Q: An arginine on the target, an HPt domain-containing protein, reaches out from a helix to hydrogen-bond with the backbone of a 66-residue minibinder.

The target is: MAEQLNGTTLELEVALSRVGGDAELLKEIASLFLEEYPKVLMDLRDALTREDGRLLERTAHGLKGSVSNFGARAAVEAAFRLENMGRARQFNEVDRALNTLEHALAALRPELESL

The starting binder is: SNESLLEKAMEENLFSEEQLEEIRELFKEEKEAKKEGDEEEAEKIYKEITELIKEINYNAFDEGDQ

Structure prediction before any mutation:
Amino acid sequence: MAEQLNGTTLELEVALSRVGGDAELLKEIASLFLEEYPKVLMDLRDALTREDGRLLERTAHGLKGSVSNFGARAAVEAAFRLENMGRARQFNEVDRALNTLEHALAALRPELESL
Amino acid sequence: SNESLLEKAMEENLFSEEQLEEIRELFKEEKEAKKEGDEEEAEKIYKEITELIKEINYNAFDEGDQ
Repeated sequence: MAEQLNGTTLELEVALSRVGGDAELLKEIASLFLEEYPKVLMDLRDALTREDGRLLERTAHGLKGSVSNFGARAAVEAAFRLENMGRARQFNEVDRALNTLEHALAALRPELESL
Repeated sequence: SNESLLEKAMEENLFSEEQLEEIRELFKEEKEAKKEGDEEEAEKIYKEITELIKEINYNAFDEGDQ
């Protein structure tokens, strides 16, 4: 059983499987994600600041789908927690979950850049 | 460990073969527009790709709860 929780990084076999083995397409999709995800983080922070549960839920839901393309387990899990917090209108732990997500994405970035 | 969502995320293909071909063709069209110097068309296509992928990613994991 794998006990290493390095699931914040790219799982290449998963990511390639998602694009039918097309490495060039994966590179293009990864590049698109790298350009877009800082805006997503800003939207999540804005949702926390405004205590906007709907915005938090919907934004986290979309990000969950995006990061699953790369097999980024920790990022998927963190996005899922944020989605649930938004749905429940519970903001007291959102800052902690956002910090976890940001760390997972920061670790993912260099892996995606090296594609 | 027992998170069925995490297992689903690791096993599910978010893109159909048809969607992958559509995305591939759009990237090809964006590159052709850039090659021809039509930066406005290239940017329009890039935004189209972005919106398509966002929609696909958003609809992931929505199958049974709607």

How does the rest fit together?

A: The binder's first helix lies near target R18, that arginine, and against R73 and F80. Its second meets target D22, L25 and E28, and its third runs from target L32 to H61 and G65. All structures here are computed, and every verdict on binding comes from a prediction of the interface, not a measurement. Each candidate carries edits to the binder and is compared with the parent, the best design so far.

Q: I'm thinking about I23V, F61L and D62M. Are they worth it?

A: Probably not; binding is predicted to fall. Binder F61 lies across target K64, G65 and S68, and the smaller leucine no longer reaches S68. M62 only grazes target H61, while position 23 stays marginal. The missing ring may matter, though the edits arrive together.

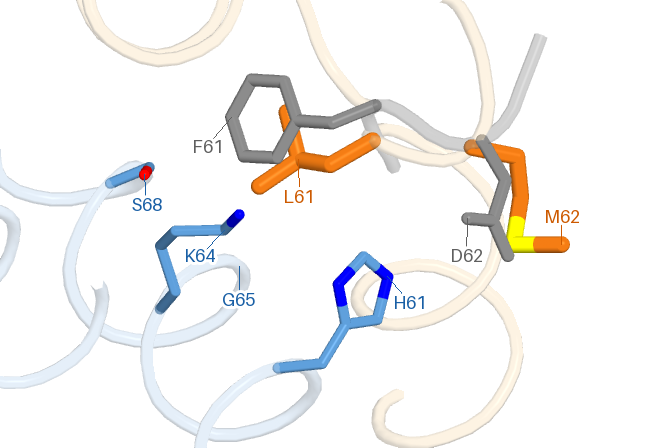
F61L and D62M beside target H61, K64, G65 and S68, with old side chains gray, new ones orange and target residues blue. Only one of the repeated predictions is pictured each time, with dashes for its possible hydrogen bonds; the discussion ignores those that don't recur across predictions.

Q: Do M10R, E11I and D62N cost us anything in binding?

A: No cost; predicted binding holds about level, and the parent stays. Binder R10 forms a salt bridge with target E11 and a backbone hydrogen bond to R18, but sits near the positive R73, so attraction and repulsion may cancel. Binder I11 and N62 hardly meet the target.

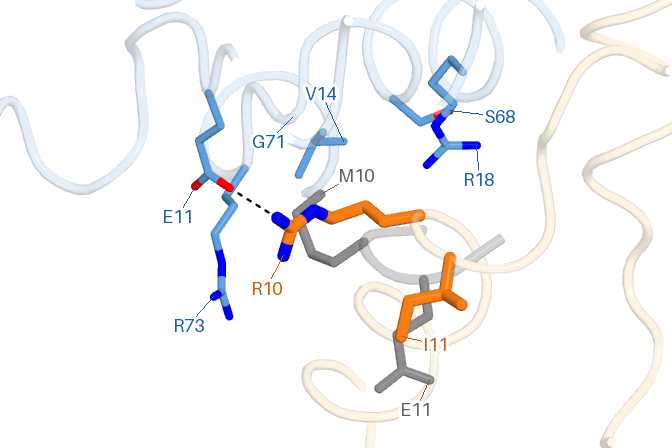
M10R and E11I with target E11, R18, G71 and R73.

Q: Could R24E, Y46S and D62N weaken the interaction?

A: Yes, a severe weakening is predicted, with no reliable placement of the binder. In the parent, R24 pairs with target D22, and Y46 meets target L32 and E35. Glutamate would plausibly repel D22, and serine is probably too short to replace the tyrosine.

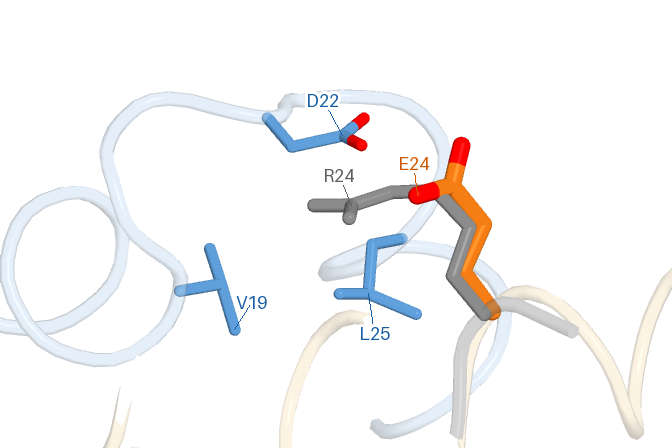
R24E with target V19, D22 and L25.

Q: Is the candidate with L20H, R24H and K54Y a gain, a loss or neutral?

A: A large predicted loss. Both histidines hydrogen-bond to target D22, but the salt bridge there goes, as does binder L20's contact with target V19. Y54 trades a salt bridge with target E36 for contact with G62. The new hydrogen bonds seem poor compensation for two charge pairs and a nonpolar contact.

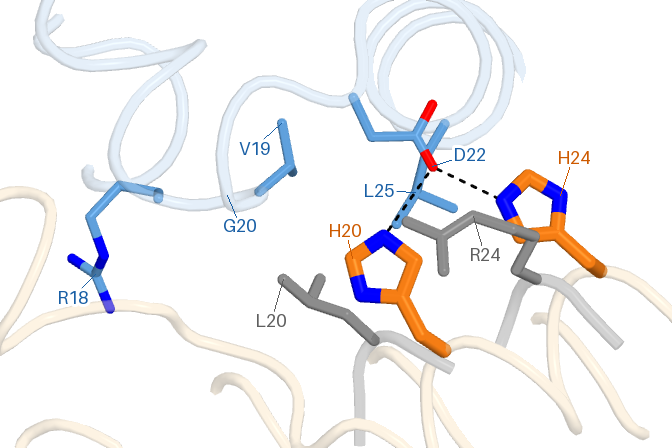
L20H and R24H near target V19, D22 and L25.

Q: What is the verdict on A9S, R24I and N57V: tighter, looser or the same?

A: Far looser, by prediction, and the pose is too uncertain to read. The parent's N57 sits against target G65 and hydrogen-bonds to S66 and N69. A valine side chain cannot make those bonds, nor can isoleucine keep the salt bridge to target D22.

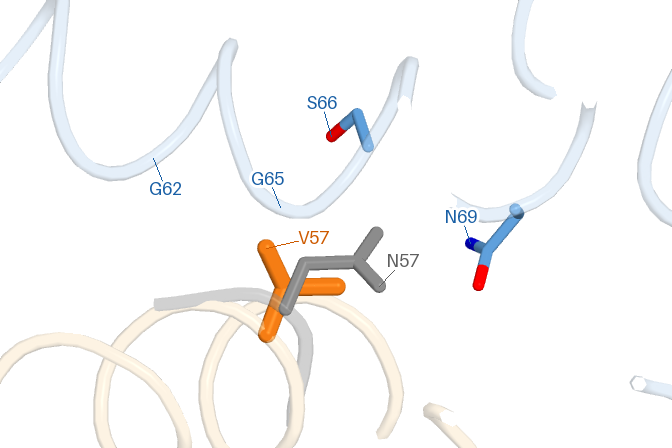
N57V laid onto the parent's pose, beside target G65, S66 and N69.

Q: Would L5W, E12Y and F27D be worth making?

A: Probably not; a steep drop in binding is expected. Binder F27 covers target L25 and E28, whereas aspartate leaves L25 and puts a negative charge beside E28, a likely penalty. W5 keeps target F80 but loses K64, and Y12 retains the backbone bond to target R18.

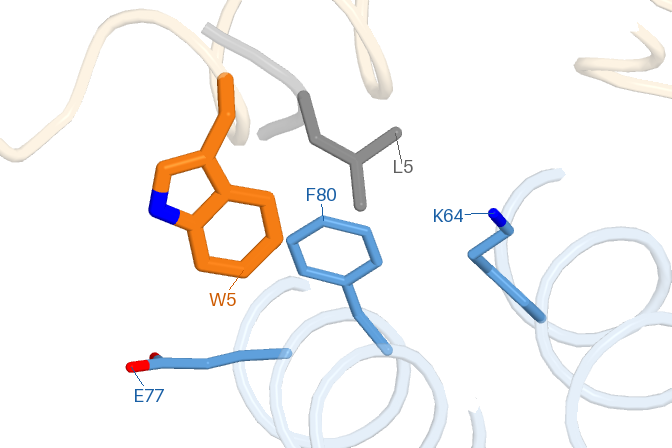
L5W with target K64, E77 and F80.

Q: Is there a binding cost to E11N, N13D and A60G?

A: Yes, modelled binding declines. Binder D13 gains a salt bridge to target R18, but binder E12 loses its backbone bond to that arginine. N11 stays peripheral, and G60 gives up a light touch on target H61 and G65. Glycine may also loosen the third helix.

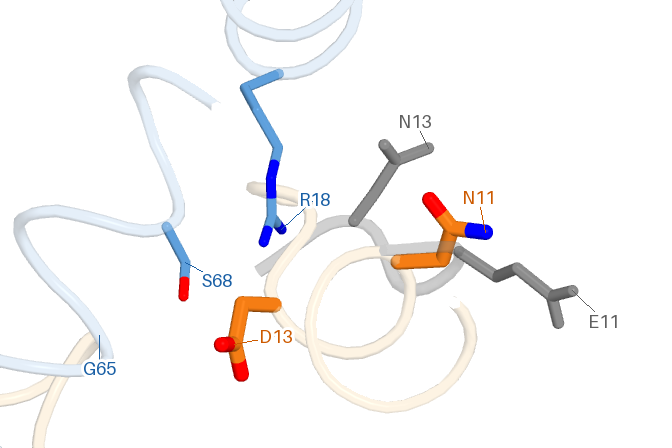
N13D and E11N near target R18, G65 and S68, with the parent laid onto the new pose.

Q: Might M10Y, F27R and I49M weaken the interaction?

A: Yes, greatly, according to the prediction. Binder Y10 leaves target G71 and R73, and M49 comes away from target L32. R27 finds a salt bridge with target D22, but binder K31 loses its own with E28. Thinner nonpolar packing is a possible cause.

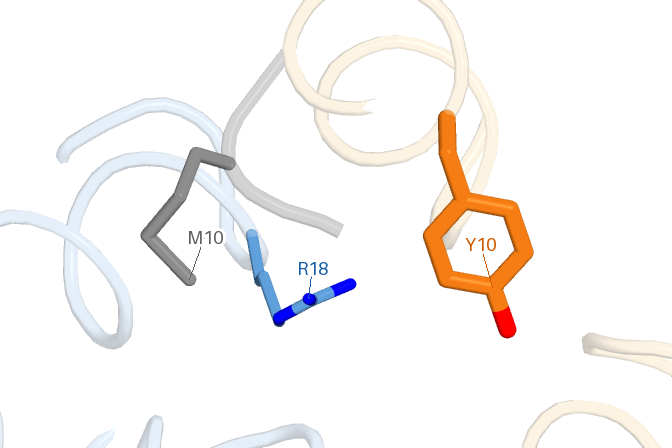
M10Y near target R18, with the parent laid onto the new pose.

Q: How would you label L5S, M10Y and R24Q: gain, loss or neutral?

A: A predicted loss. Binder S5 hydrogen-bonds to target K64 but gives up leucine's contact with F80. Y10 keeps target R73 without G71. Q24 still reaches target D22, though with a neutral hydrogen bond that may be worth less than the salt bridge.

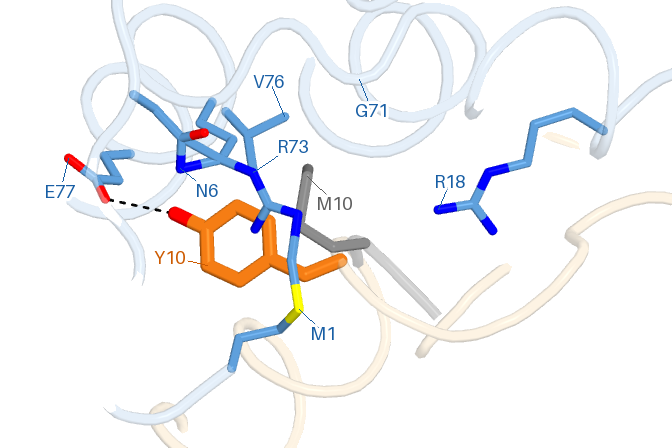
M10Y among target R18, G71, R73 and V76.

Q: With R24N, Y58F and F61A, is binding tighter, looser or the same?

A: Much looser in the model. Binder F58 preserves the tyrosine's contacts with target R58 and H61, so suspicion falls on the other edits. N24 loses the pairing with target D22, and A61 touches target H61 while vacating the surface over K64, G65 and S68.

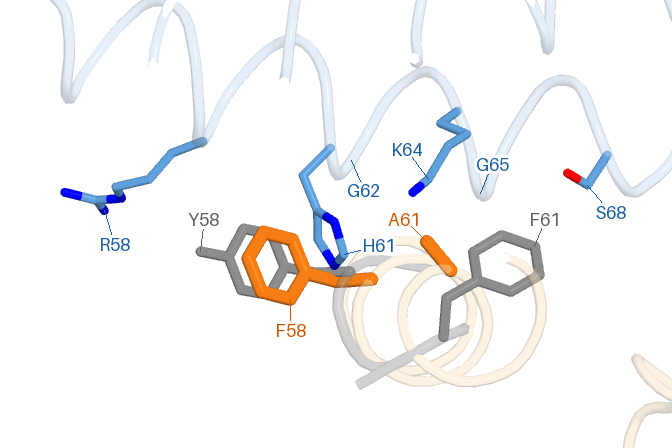
Y58F and F61A with target R58, H61, K64, G65 and S68.

Q: Are E11P, E12Y and Y58I worthwhile?

A: Probably not; computed binding falls. Binder I58 still touches target H61, but loses the backbone bond to it and the contact with target R58. P11 gains a backbone bond to target R18 as binder positions 9 and 12 lose theirs, perhaps because proline distorts the end of the helix.

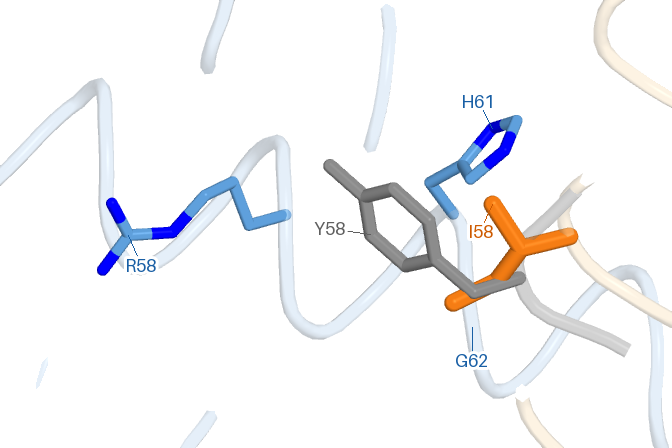
Y58I beside target R58, H61 and G62.

Q: Do we give up any binding with F27L, Y58W and F61A?

A: Yes, a great deal is predicted to go, and no trustworthy pose emerges. The parent's rings over target L25 and E28 and over K64, G65 and S68 both disappear. That could explain it, but the tryptophan's part cannot be separated out.

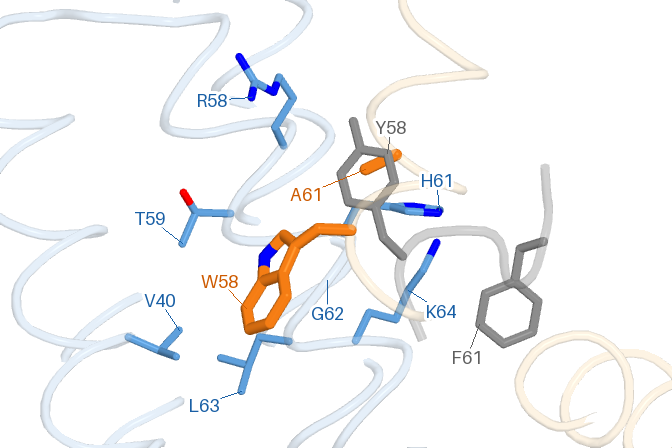
Y58W and F61A with target R58, H61, G62 and K64.

Q: Could N13L, L14R and D62E weaken the interaction?

A: Unlikely; they are predicted to strengthen it, and this candidate becomes the parent. Where binder N13 only skims the target, L13 rests on target R18 and S68 and makes a backbone bond to R18. Binder F15 adds a backbone-to-backbone bond with R18 and contact with V19. R14 gives up target G65, and E62 only brushes H61, so the benefit seems to come from the loop settling around R18.

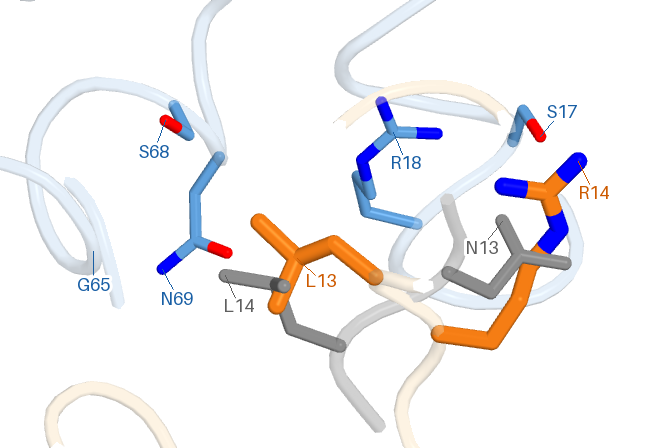
N13L and L14R with target S17, R18, G65 and S68.

Q: Gain, loss or neutral for E7W, Y58W and D65N?

A: A predicted loss against the new parent. Binder W7 reaches target R73, V76 and E77, where glutamate has no steady contact, and W58 adds target G62. N65 loses a faint touch on target R87, and binder F61 loses a backbone bond to target H61. With so much added packing, the contacts don't readily explain the result.

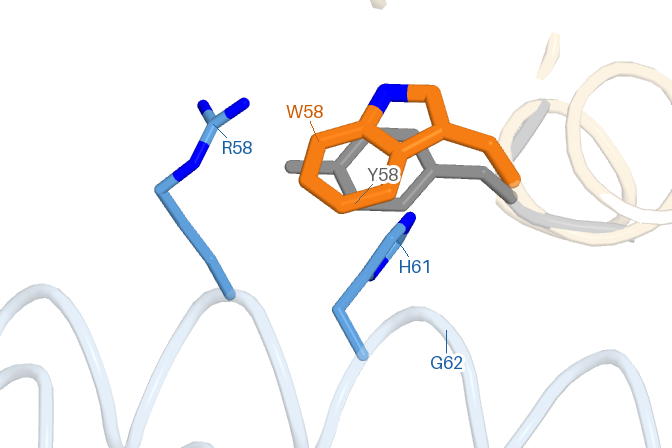
Y58W beside target R58, H61 and G62.

Q: Your verdict on R14Y, K31V and E63M: tighter, looser or the same?

A: Far looser is the expectation. Binder Y14 leans on target R18 and M63 stays marginal, while V31 loses the lysine's salt bridges to target E24 and E28. Leaving that acidic patch unpaired is the most visible explanation.

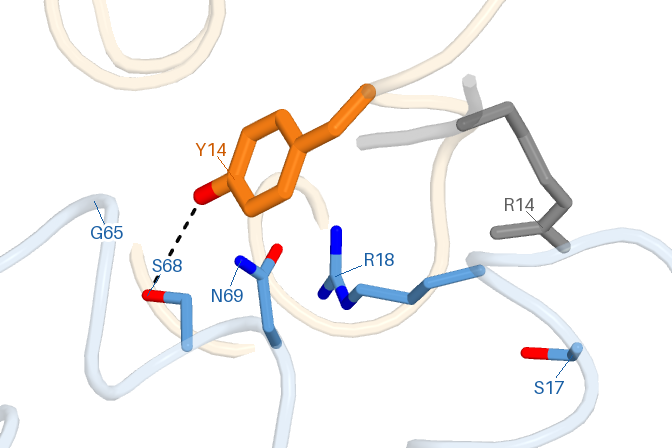
R14Y near target S17, R18, S68 and N69.

Q: I'm considering L6Y, L13E and I23S. Worth it?

A: Probably not; binding is expected to drop. Binder Y6 gains contact with target G71, R73, V76 and E77, and S23 settles against target L25. However, E13 keeps only the backbone bond to target R18, without leucine's packing, and binder L20 and R24 come off L25. Those losses may outweigh the additions.

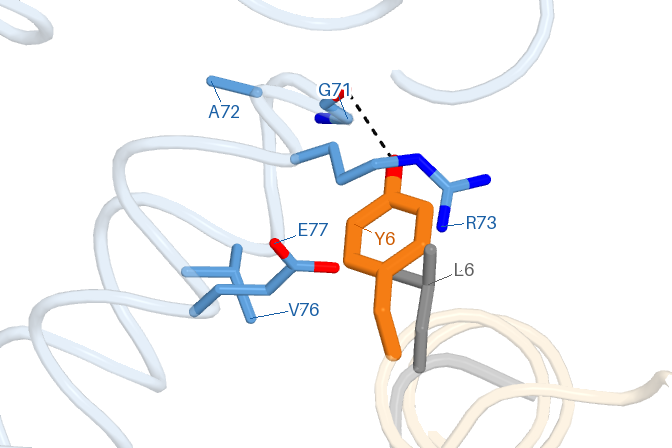
L6Y with target G71, R73, V76 and E77.

Q: Would M10Q, L13W and N57L cost any binding?

A: Yes, the predicted cost is heavy, and the binder has no dependable position. In the parent, M10 and L13 both engage target R18, and tryptophan may be too bulky there. Leucine at binder position 57 also lacks the amide that suits target S66 and N69.

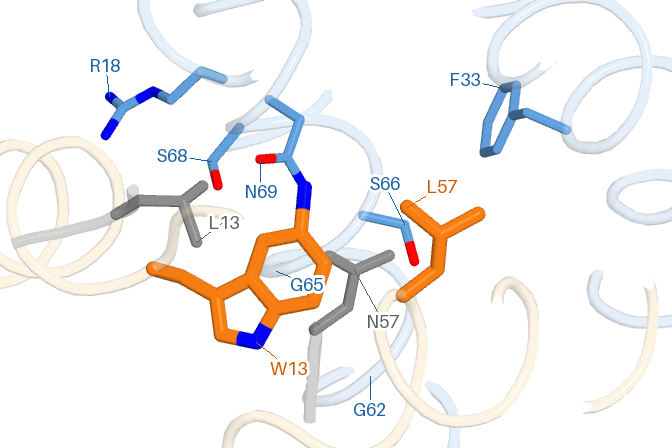
L13W and N57L with target R18, G65, S66 and N69.

Q: Could E7W, I53L and Y58W weaken the interaction?

A: Unlikely; stronger binding is predicted, and all three edits are kept. Binder L53 sits against target I29 and L32, which isoleucine scarcely reaches. W7 picks up target R73, and W58 keeps the contacts with target R58 and H61. The same tryptophans fare worse alongside D65N, so the difference probably lies in leucine's fit, in keeping binder D65, or both.

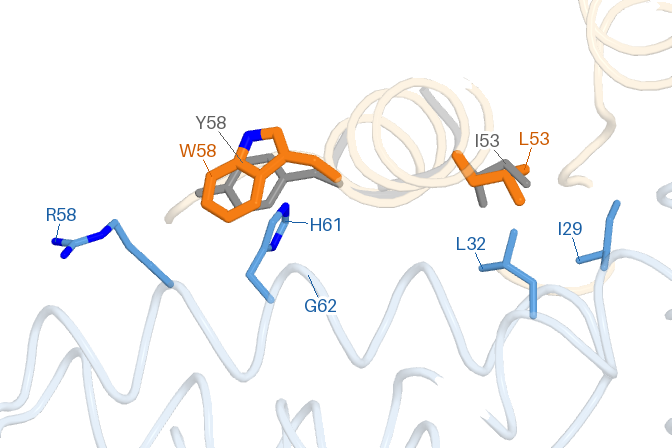
Y58W and I53L with target I29, L32, R58 and H61.

Q: Which design comes out best overall?

A: That one, carrying E7W, N13L, L14R, I53L, Y58W and D62E. It is predicted to bind far better than the start, with a confidently modelled interface.

Its sequence is: SNESLLWKAMEELRFSEEQLEEIRELFKEEKEAKKEGDEEEAEKIYKEITELLKEINWNAFEEGDQ

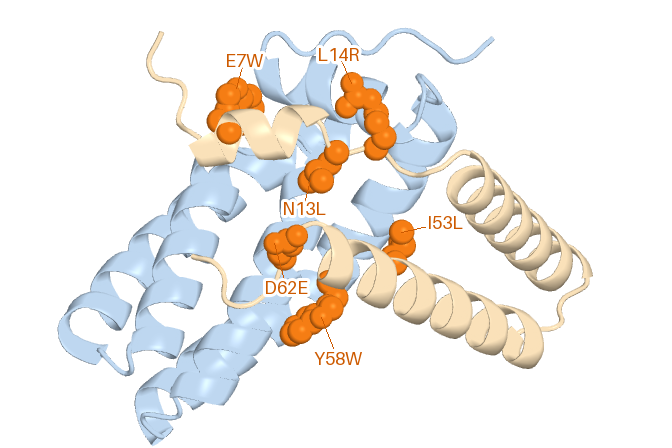
The final complex, with the target pale blue, the binder pale orange and side chains that differ from the start as orange spheres.

Q: What does this target want from a binder?

A: Since the edits come in groups, individual roles are inferences. The predictions favor nonpolar cover over target V19, L25, I29 and L32, supplied by binder F15, L20, F27, I49 and L53. Beside that patch, they favor positive side chains, with binder R24 facing target D22 and binder K31 facing E28. Target R18 is best served by backbone hydrogen bonds from binder positions 10, 13 and 15, with leucine at 13 lying against it.

Further along, the predictions favor a small amide, binder N57, for target S66 and N69. They also favor aromatic rings at binder 58, against target R58 and H61, and at binder 61, over the surface that target G65 leaves open.

They argue against a nonpolar side chain at binder 57, acids at 24 or 27, removing the positive charge at 24 or 31, and shrinking the rings at 27 and 61. Extra contacts at the rim, such as those around target R73, do not by themselves assure better predicted binding.